Mutating a minibinder against Candida albicans uL14

The target is uL14 from Candida albicans, a protein of the large ribosomal subunit.

Target sequence: MSGSGASGNKFRMSLALPVGAVMNCADNSGARNLYVLAVKGTGARLNRLPAAAAGDMVMATVKKGKPELRKKVMPAIVIRQSKPWRRRDGVYLYFEDNAGVIVNPKGEMKGSAITGPVAKECADLWPRIASNSGVVV

The site centres on a stretch of target strand running from G90 to F95, which includes V91, Y92, L93 and Y94. Around it lie the charged R80, R87, D89 and E96, the loop residues P84 and T115 to P117, and the nonpolar chain end, V135 to V137.

The binder is a 63-residue miniprotein with this starting sequence: DIILEILKMSEDEIRELFRKRGYEVEFSSRRDRFGGRPVLPLYFRPLDDKEKRPIRIRIIKPQ

Predicted starting complex, target first:
């Protein structure tokens, strides 16, 4: 696994994106959406459904976007989720959409800019996403 | 952290905070609830592209 993602500091989150979910693509790569094919790091755990939360890396395809991006399986990182989740301080929050950005296996973005806010849980795990984020909540 | 600070702020303070970060924050006049708890909605519109649709976050206040 590239980077230090999924270190022991991530608080348990409600899972918003099962396999088969479609999320918006929030980067400027040319992809408009991302279809979740698999969630990295969950396949070996019994009794776990394959679903992702903000901060998780998934394998995805582009269903709408530039033709050169379609028909490829690419890693992506979830930056926003619409399912409410709880933080350590007792606050619950959620976004209006599910969104992700395309990355390489090291967590480096294909695009250079992110549209909209990024969940703190994502930015804490992925330095390259944090550096491209204008607002982290 | 920033979410806890937002919950203590007035709307004008929140607007100023995020304007410094490149976003105009808009608020809903509707009273929203989630499971009986009050909700603070924030809409983030980039200052440098007013044509972009804002992105909403909803913060559910603790009981």
């Amino acid at each position: 696994m590239s980077g230090s993602g999924a270190s022991g500091n991530k608080f348990r989150m409600s899972l918003a994106l099962p396999v088969g979910a479609v999320m918006n693509c929030a980067d400027n790569s040319g992809a408009r959406n991302l279809y979740v094919l698999a969630v990295k790091g969950t396949g070996a755990r019994l009794n776990r459904l394959p679903a992702a939360a903000a901060g998780d890396m998934v394998m995805a395809t582009v269903k709408k976007g530039k033709p050169e991006l379609r028909k490829k399986v690419m890693p992506a990182i979830v930056i926003r989720q619409s399912k409410p989740w709880r933080r350590r301080d007792g606050v619950y929050l959620y976004f209006e959409d599910n969104a992700g950005v395309i990355v390489n296996p090291k967590g480096e973005m294909k695009g250079s800019a992110i549209t909209g806010p990024v969940a703190k849980e994502c930015a804490d795990l992925w330095p390259r996403i944090a550096s491209n984020s204008g607002v982290v909540v | 952290d920033i979410i806890l600070e937002i919950l203590k702020m007035s709307e004008d303070e929140i607007r100023e905070l995020f304007r410094k970060r490149g976003y105009e924050v808009e608020f809903s006049s509707r009273r929203d609830r989630f499971g009986g708890r009050p909700v603070l909605p924030l809409y983030f519109r980039p200052l440098d592209d007013k044509e972009k649709r804002p992105i909403r976050i909803r913060i559910i206040k603790p009981q």

In the starting model, the binder's third strand pairs with the target through backbone hydrogen bonds, while its helices, other strands and loops meet the surrounding surface. All structures here are modelled, and every effect on binding comes from calculation rather than experiment. Each round makes one mutation in the working design, the best design up to that point, and is judged against it. Mutated positions always belong to the binder.

Round 1 changes I to S at position 57, and computed binding goes down sharply. The isoleucine, in the third strand, sits against target L93, F95 and V137. With serine the binder cannot be placed reliably, so there are no new contacts to read. A small polar side chain probably leaves this hydrophobic patch poorly covered. Isoleucine stays.

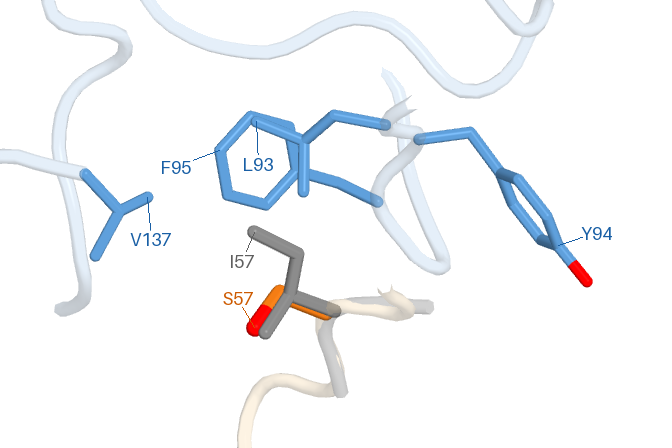
I to S at position 57, with the old side chain in gray, the new one in orange, and target L93, Y94, F95 and V137 in blue. Only one of the repeated predictions is pictured each time, with dashes for its possible hydrogen bonds; the text goes by what most predictions agree on, which may be fewer bonds.

Round 2 changes I to V at position 60, and predicted binding is stronger. This third-strand residue keeps its backbone hydrogen bond and side-chain contact with target Y92, though in this model it loses touch with Y94. Elsewhere, binder I3 gains contact with target V91 and V137, and binder F34 with target Y92. Valine is still branched and well suited to a strand, and its smaller size may let its neighbours settle closer. V60 enters the working design.

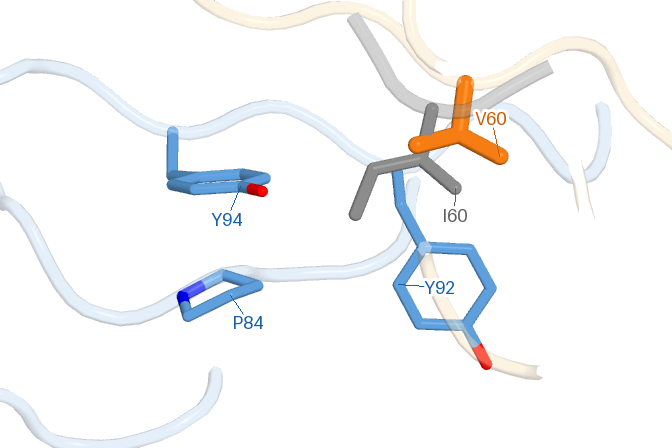
I to V at position 60, with target P84, Y92 and Y94.

In round 3, I to L at position 57, computed binding goes up by a large margin. Leucine meets the same target residues as isoleucine: L93, F95 and V137. Binder F18 now reaches target V137, and binder R37 hydrogen-bonds to the backbone of target G90. Since size and hydrophobicity hardly change, the likely cause is shape, with leucine's more distant branch point fitting the patch better. L57 is carried forward.

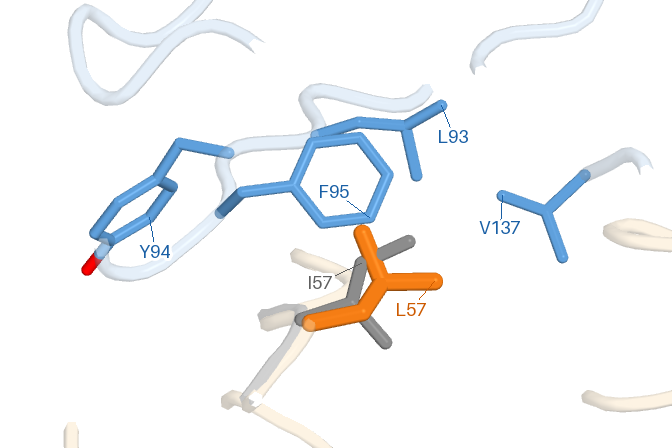
I to L at position 57, with target L93, Y94, F95 and V137.

Round 4 tries F to Y at position 44, and the design is predicted to bind far worse. The phenylalanine, in the second strand, rests on target P117 and V135 in the starting model. The tyrosine variant yields no trustworthy arrangement of the complex. Its added hydroxyl may be crowded, or buried without a hydrogen-bond partner, against this nonpolar surface. F44 is retained.

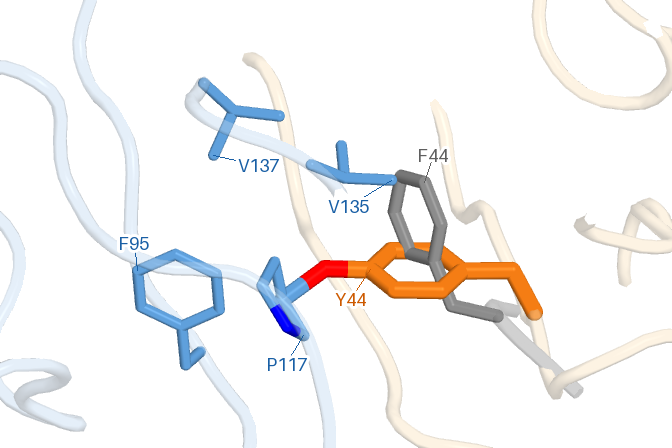
F to Y at position 44, with target F95, P117, V135 and V137.

With I to Q at position 3 in round 5, predicted binding is much weaker. Isoleucine in the first helix touches target V91 and L93. Glutamine keeps these contacts and adds hydrogen bonds to target R87 and D89. However, binder D1 loses its salt bridge with target R87, binder F34 leaves target Y94, and binder R56 loses a hydrogen bond from its backbone to target E96. The new bonds apparently cannot repay these losses and the cost of a polar group beside nonpolar residues. The mutation is dropped.

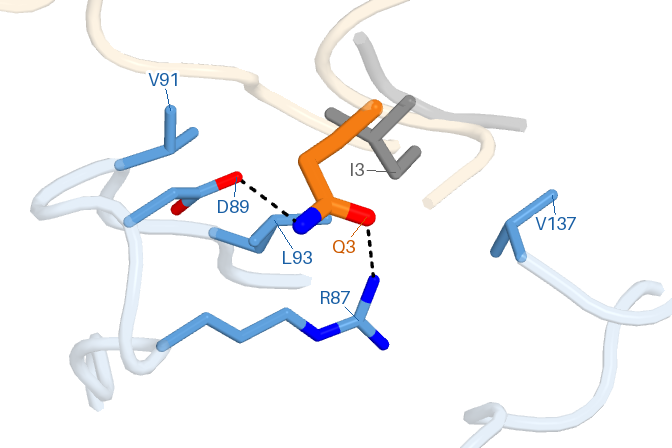
I to Q at position 3, with target R87, D89, V91 and L93.

Round 6 changes R to V at position 56, and the design is predicted to bind better. Both residues pair backbone to backbone with target E96 and lie against it, though valine lacks a further backbone hydrogen bond that arginine makes there. Binder R58 gains a salt bridge with E96, while contacts of binder I3 with target V91 and binder L57 with target L93 drop out. Removing a neighbouring positive charge may free R58 to engage the glutamate, and valine also favors strand geometry. V56 joins V60 and L57 in the working design.

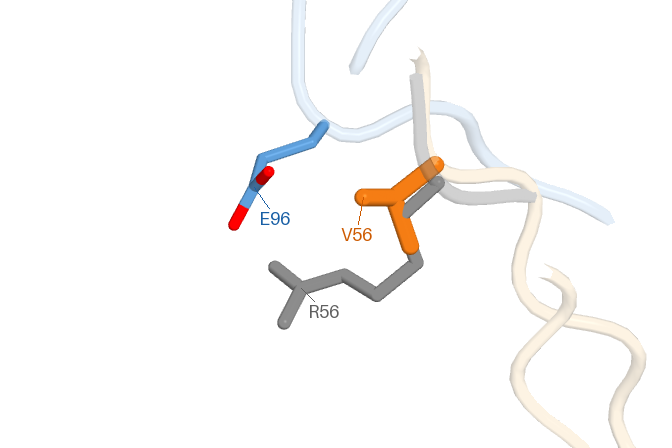
R to V at position 56, with target E96.

Round 7, G to M at position 35, leaves computed binding about the same. The loop glycine has no lasting contact with the target, whereas methionine reaches target Y92. The added packing may be offset by the cost of ordering a flexible side chain. Glycine stays.

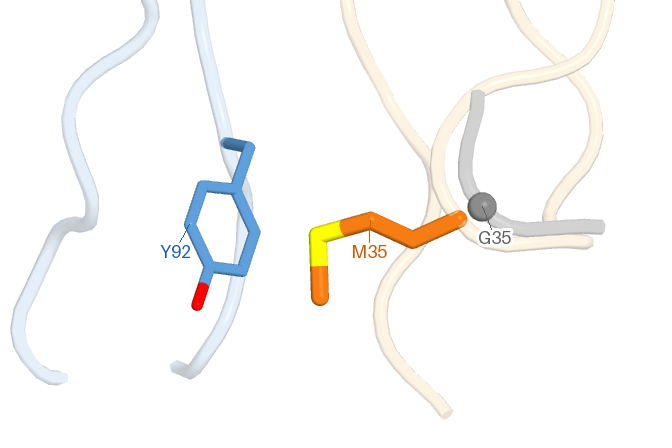
G to M at position 35, with target Y92.

In round 8, V to K at position 56, computed binding goes down. Lysine preserves the backbone pairing and packing with target E96, and binder I3 gains contact with target V137, but the salt bridge between binder R58 and E96 disappears. That bridge is absent with either arginine or lysine at position 56, which suggests that a long positive side chain here interferes with it. V56 is kept.

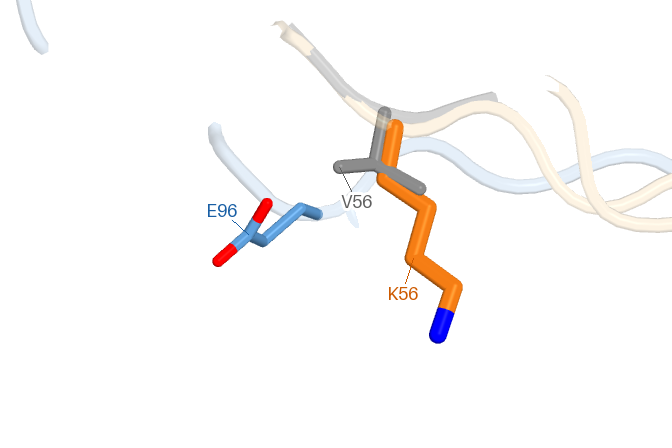
V to K at position 56, with target E96.

Round 9 changes I to L at position 2, with no clear effect on predicted binding. Isoleucine in the first helix lies against target V137, while leucine only grazes V136 and V137. The salt bridge from binder D1 to target R87 is also lost, so that bridge alone seems unlikely to explain the large drop in round 5. The working design is unchanged.

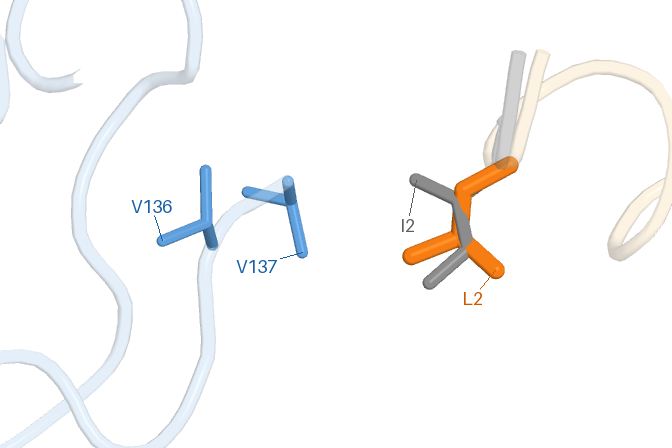
I to L at position 2, with target V136 and V137.

After R to Y at position 33 in round 10, the design is predicted to bind about as well. Neither residue makes a persistent contact from this loop, which probably explains why trading a charge for an aromatic ring matters little. Arginine stays.

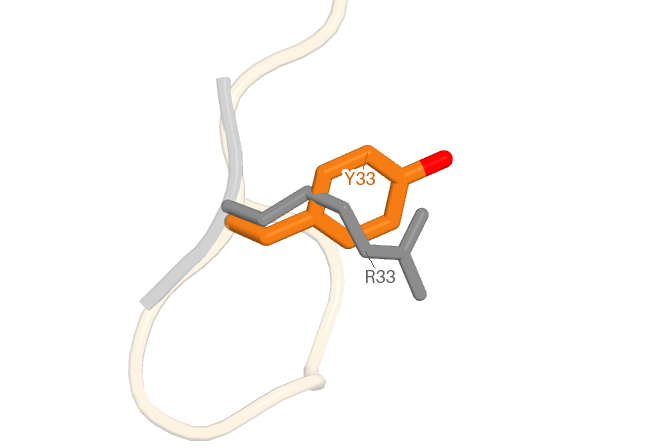
R to Y at position 33, with no target residue near enough to be drawn.

Round 11 tries I to V at position 3, and computed binding holds steady. Valine touches target L93 just as isoleucine does. Set beside the glutamine result, this suggests that nonpolar character matters more here than exact length. I3 remains in the working design.

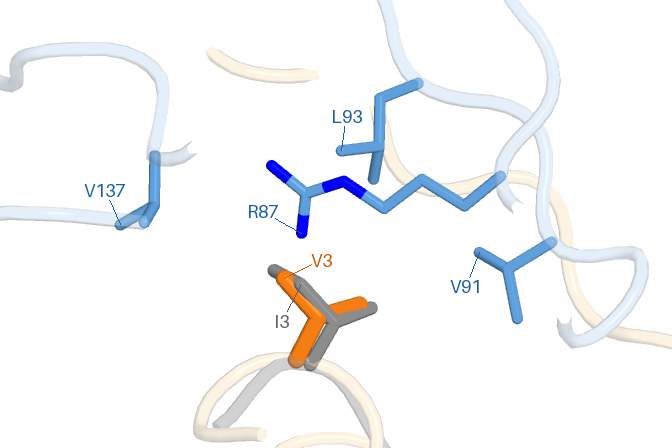
I to V at position 3, with target R87, V91, L93 and V137.

In round 12, I to T at position 55, predicted binding is essentially unchanged. Both side chains lie against target R80 and P117 from the third strand. Threonine branches as isoleucine does, and its hydroxyl may be tolerated because this part of the site is partly polar. The mutation is not kept.

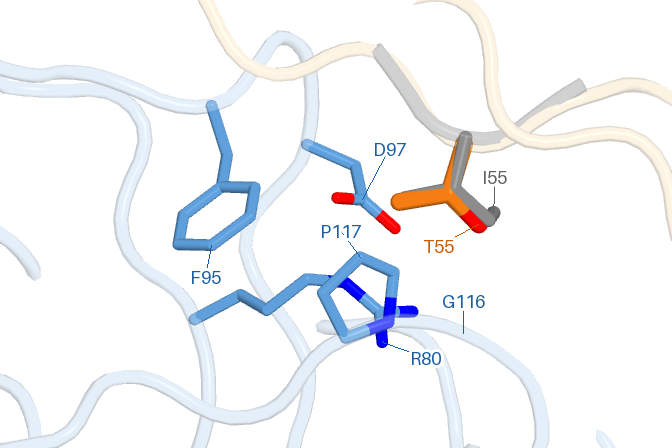
I to T at position 55, with target R80, F95, D97, G116 and P117.

Round 13 changes R to P at position 31, and computed binding stays level. This loop position has no consistent contact with the target before or after, and the loop appears to accept proline's restricted backbone. R31 is retained.

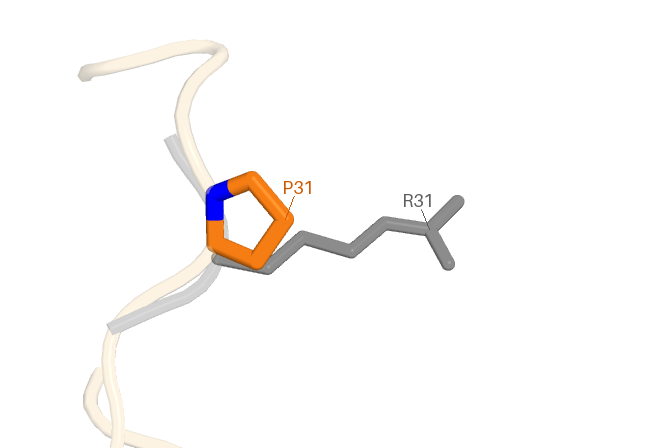
R to P at position 31, with no target residue close enough to show.

With K to Q at position 52 in round 14, predicted binding is much the same. Lysine and glutamine each just brush target T115 from a loop, so the positive charge seems to contribute little. Lysine stays.

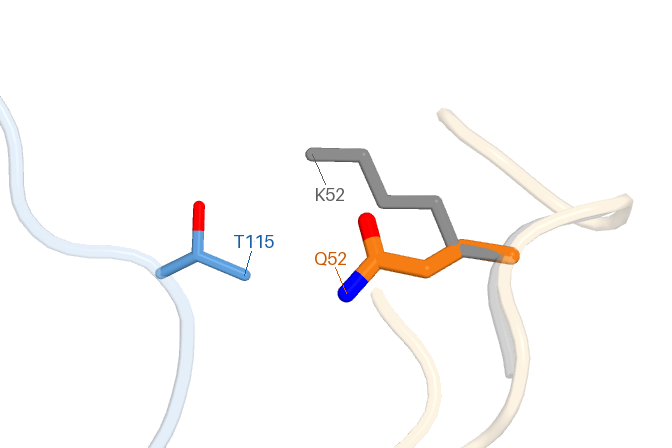
K to Q at position 52, with target T115.

Round 15 changes V to W at position 60, and computed binding goes down steeply. In the current working design, valine contacts both target Y92 and Y94. Tryptophan keeps the backbone bond and packing with Y92 but loses Y94, while binder K61 gains contact with target V91 and binder P62 with target Y92. Losing Y94 accompanies an improvement in round 2, so bulk is the likelier cause: the large ring may displace the end of the strand. This fits the predicted preference for valine over isoleucine too. V60 is kept.

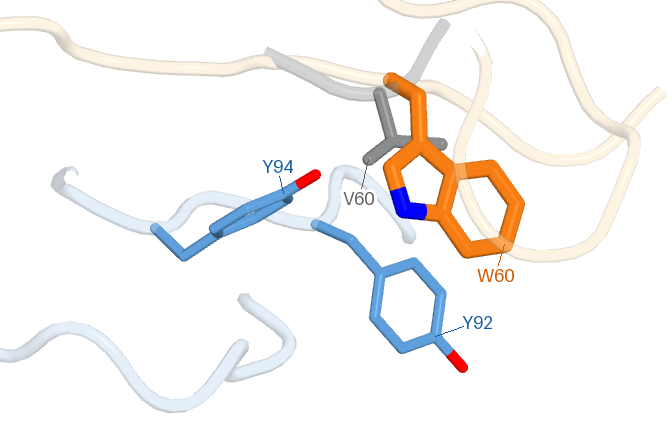
V to W at position 60, with target Y92 and Y94.

Round 16, L to T at position 4, makes no real difference to predicted binding. Leucine in the first helix leans on target D89, and threonine hydrogen-bonds to it instead. A hydroxyl suits a carboxylate, but competition from water may cancel the benefit. Leucine remains.

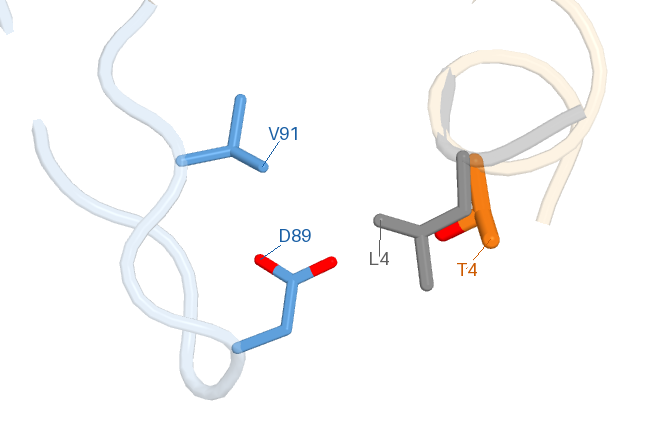
L to T at position 4, with target D89 and V91.

In round 17, F to Y at position 34, the design is predicted to bind about equally well. The loop phenylalanine touches target P84 and Y92, and tyrosine keeps only P84. The hydroxyl that is so costly at position 44 is tolerated here, perhaps because a loop has more room to adjust. F34 stays.

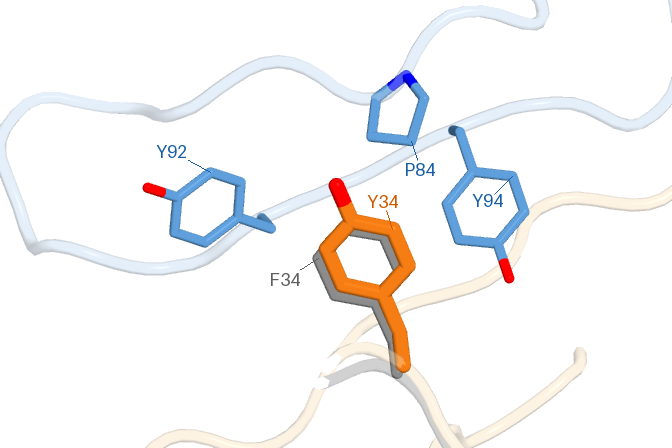
F to Y at position 34, with target P84, Y92 and Y94.

Round 18 changes L to A at position 4, and computed binding hardly moves. Alanine gives up the contact with target D89 and makes no stable replacement. Packing, hydrogen bonding and no contact all fare alike here, so this side chain appears to add little. The working design keeps leucine.

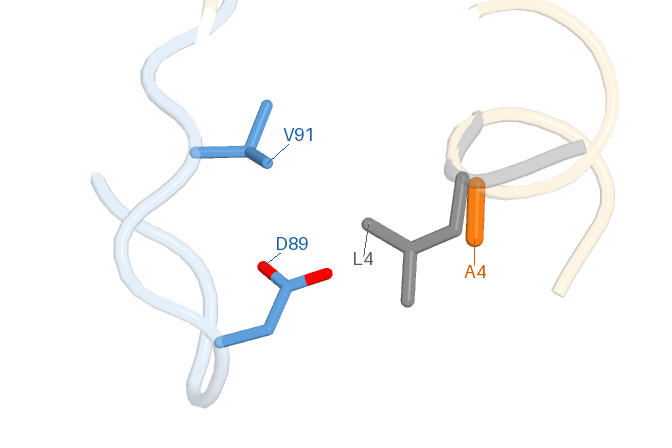
L to A at position 4, with target D89 and V91.

Round 19 tries I to F at position 55, and predicted binding is about the same. Phenylalanine retains the contacts with target R80 and P117 and extends to T115 and G116, while binder Y23 loses its packing against target G116. The ring may simply take over surface that the binder already covers. I55 is retained.

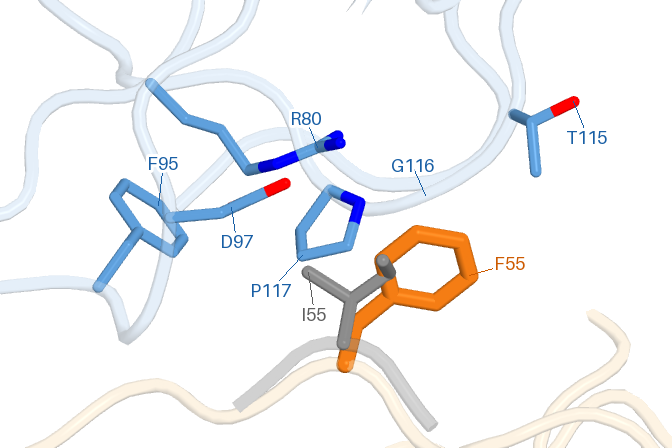
I to F at position 55, with target R80, T115, G116 and P117.

The best design overall is the working design from round 6, carrying R to V at position 56, I to L at position 57 and I to V at position 60. It is predicted to bind far better than the start, and its interface is modelled with confidence.

Final sequence: DIILEILKMSEDEIRELFRKRGYEVEFSSRRDRFGGRPVLPLYFRPLDDKEKRPIVLRIVKPQ

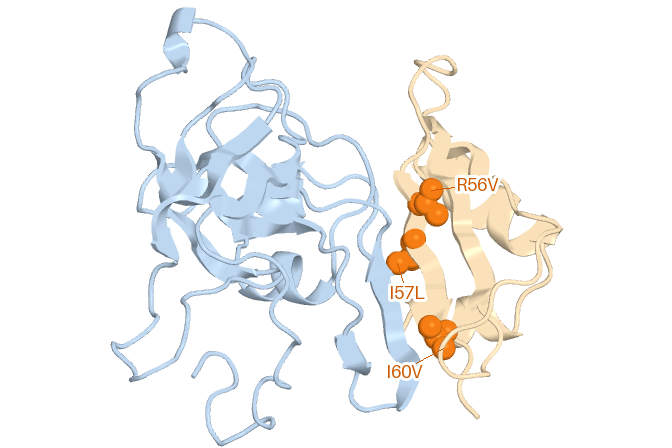
The final complex, with the target in pale blue, the binder in pale orange, and side chains that differ from the start as orange spheres.

Against this target, the predictions favor a binder strand whose positions 56, 58 and 60 pair with the backbone of target E96, Y94 and Y92. Position 57 does best with leucine against target F95 and V137, and position 60 with a compact valine beside the target tyrosines. Valine at 56 is favored together with arginine at 58, which can then form a salt bridge with target E96. Around the strand, the models favor phenylalanine at 44 against target P117 and isoleucine or valine at 3 against target L93. Binder F18 and Y23 cover target V135, though neither is tested by mutation.

The predictions argue against serine at 57, glutamine at 3 and tyrosine at 44, all of which bring polar groups to nonpolar surface, and against a bulky ring at 60 or a long positive side chain at 56. The substitutions tried at binder positions 2, 4, 31, 33, 34, 35, 52 and 55 leave computed binding about the same, even when they add contacts. What the predictions reward is closely fitting nonpolar side chains along the paired strand.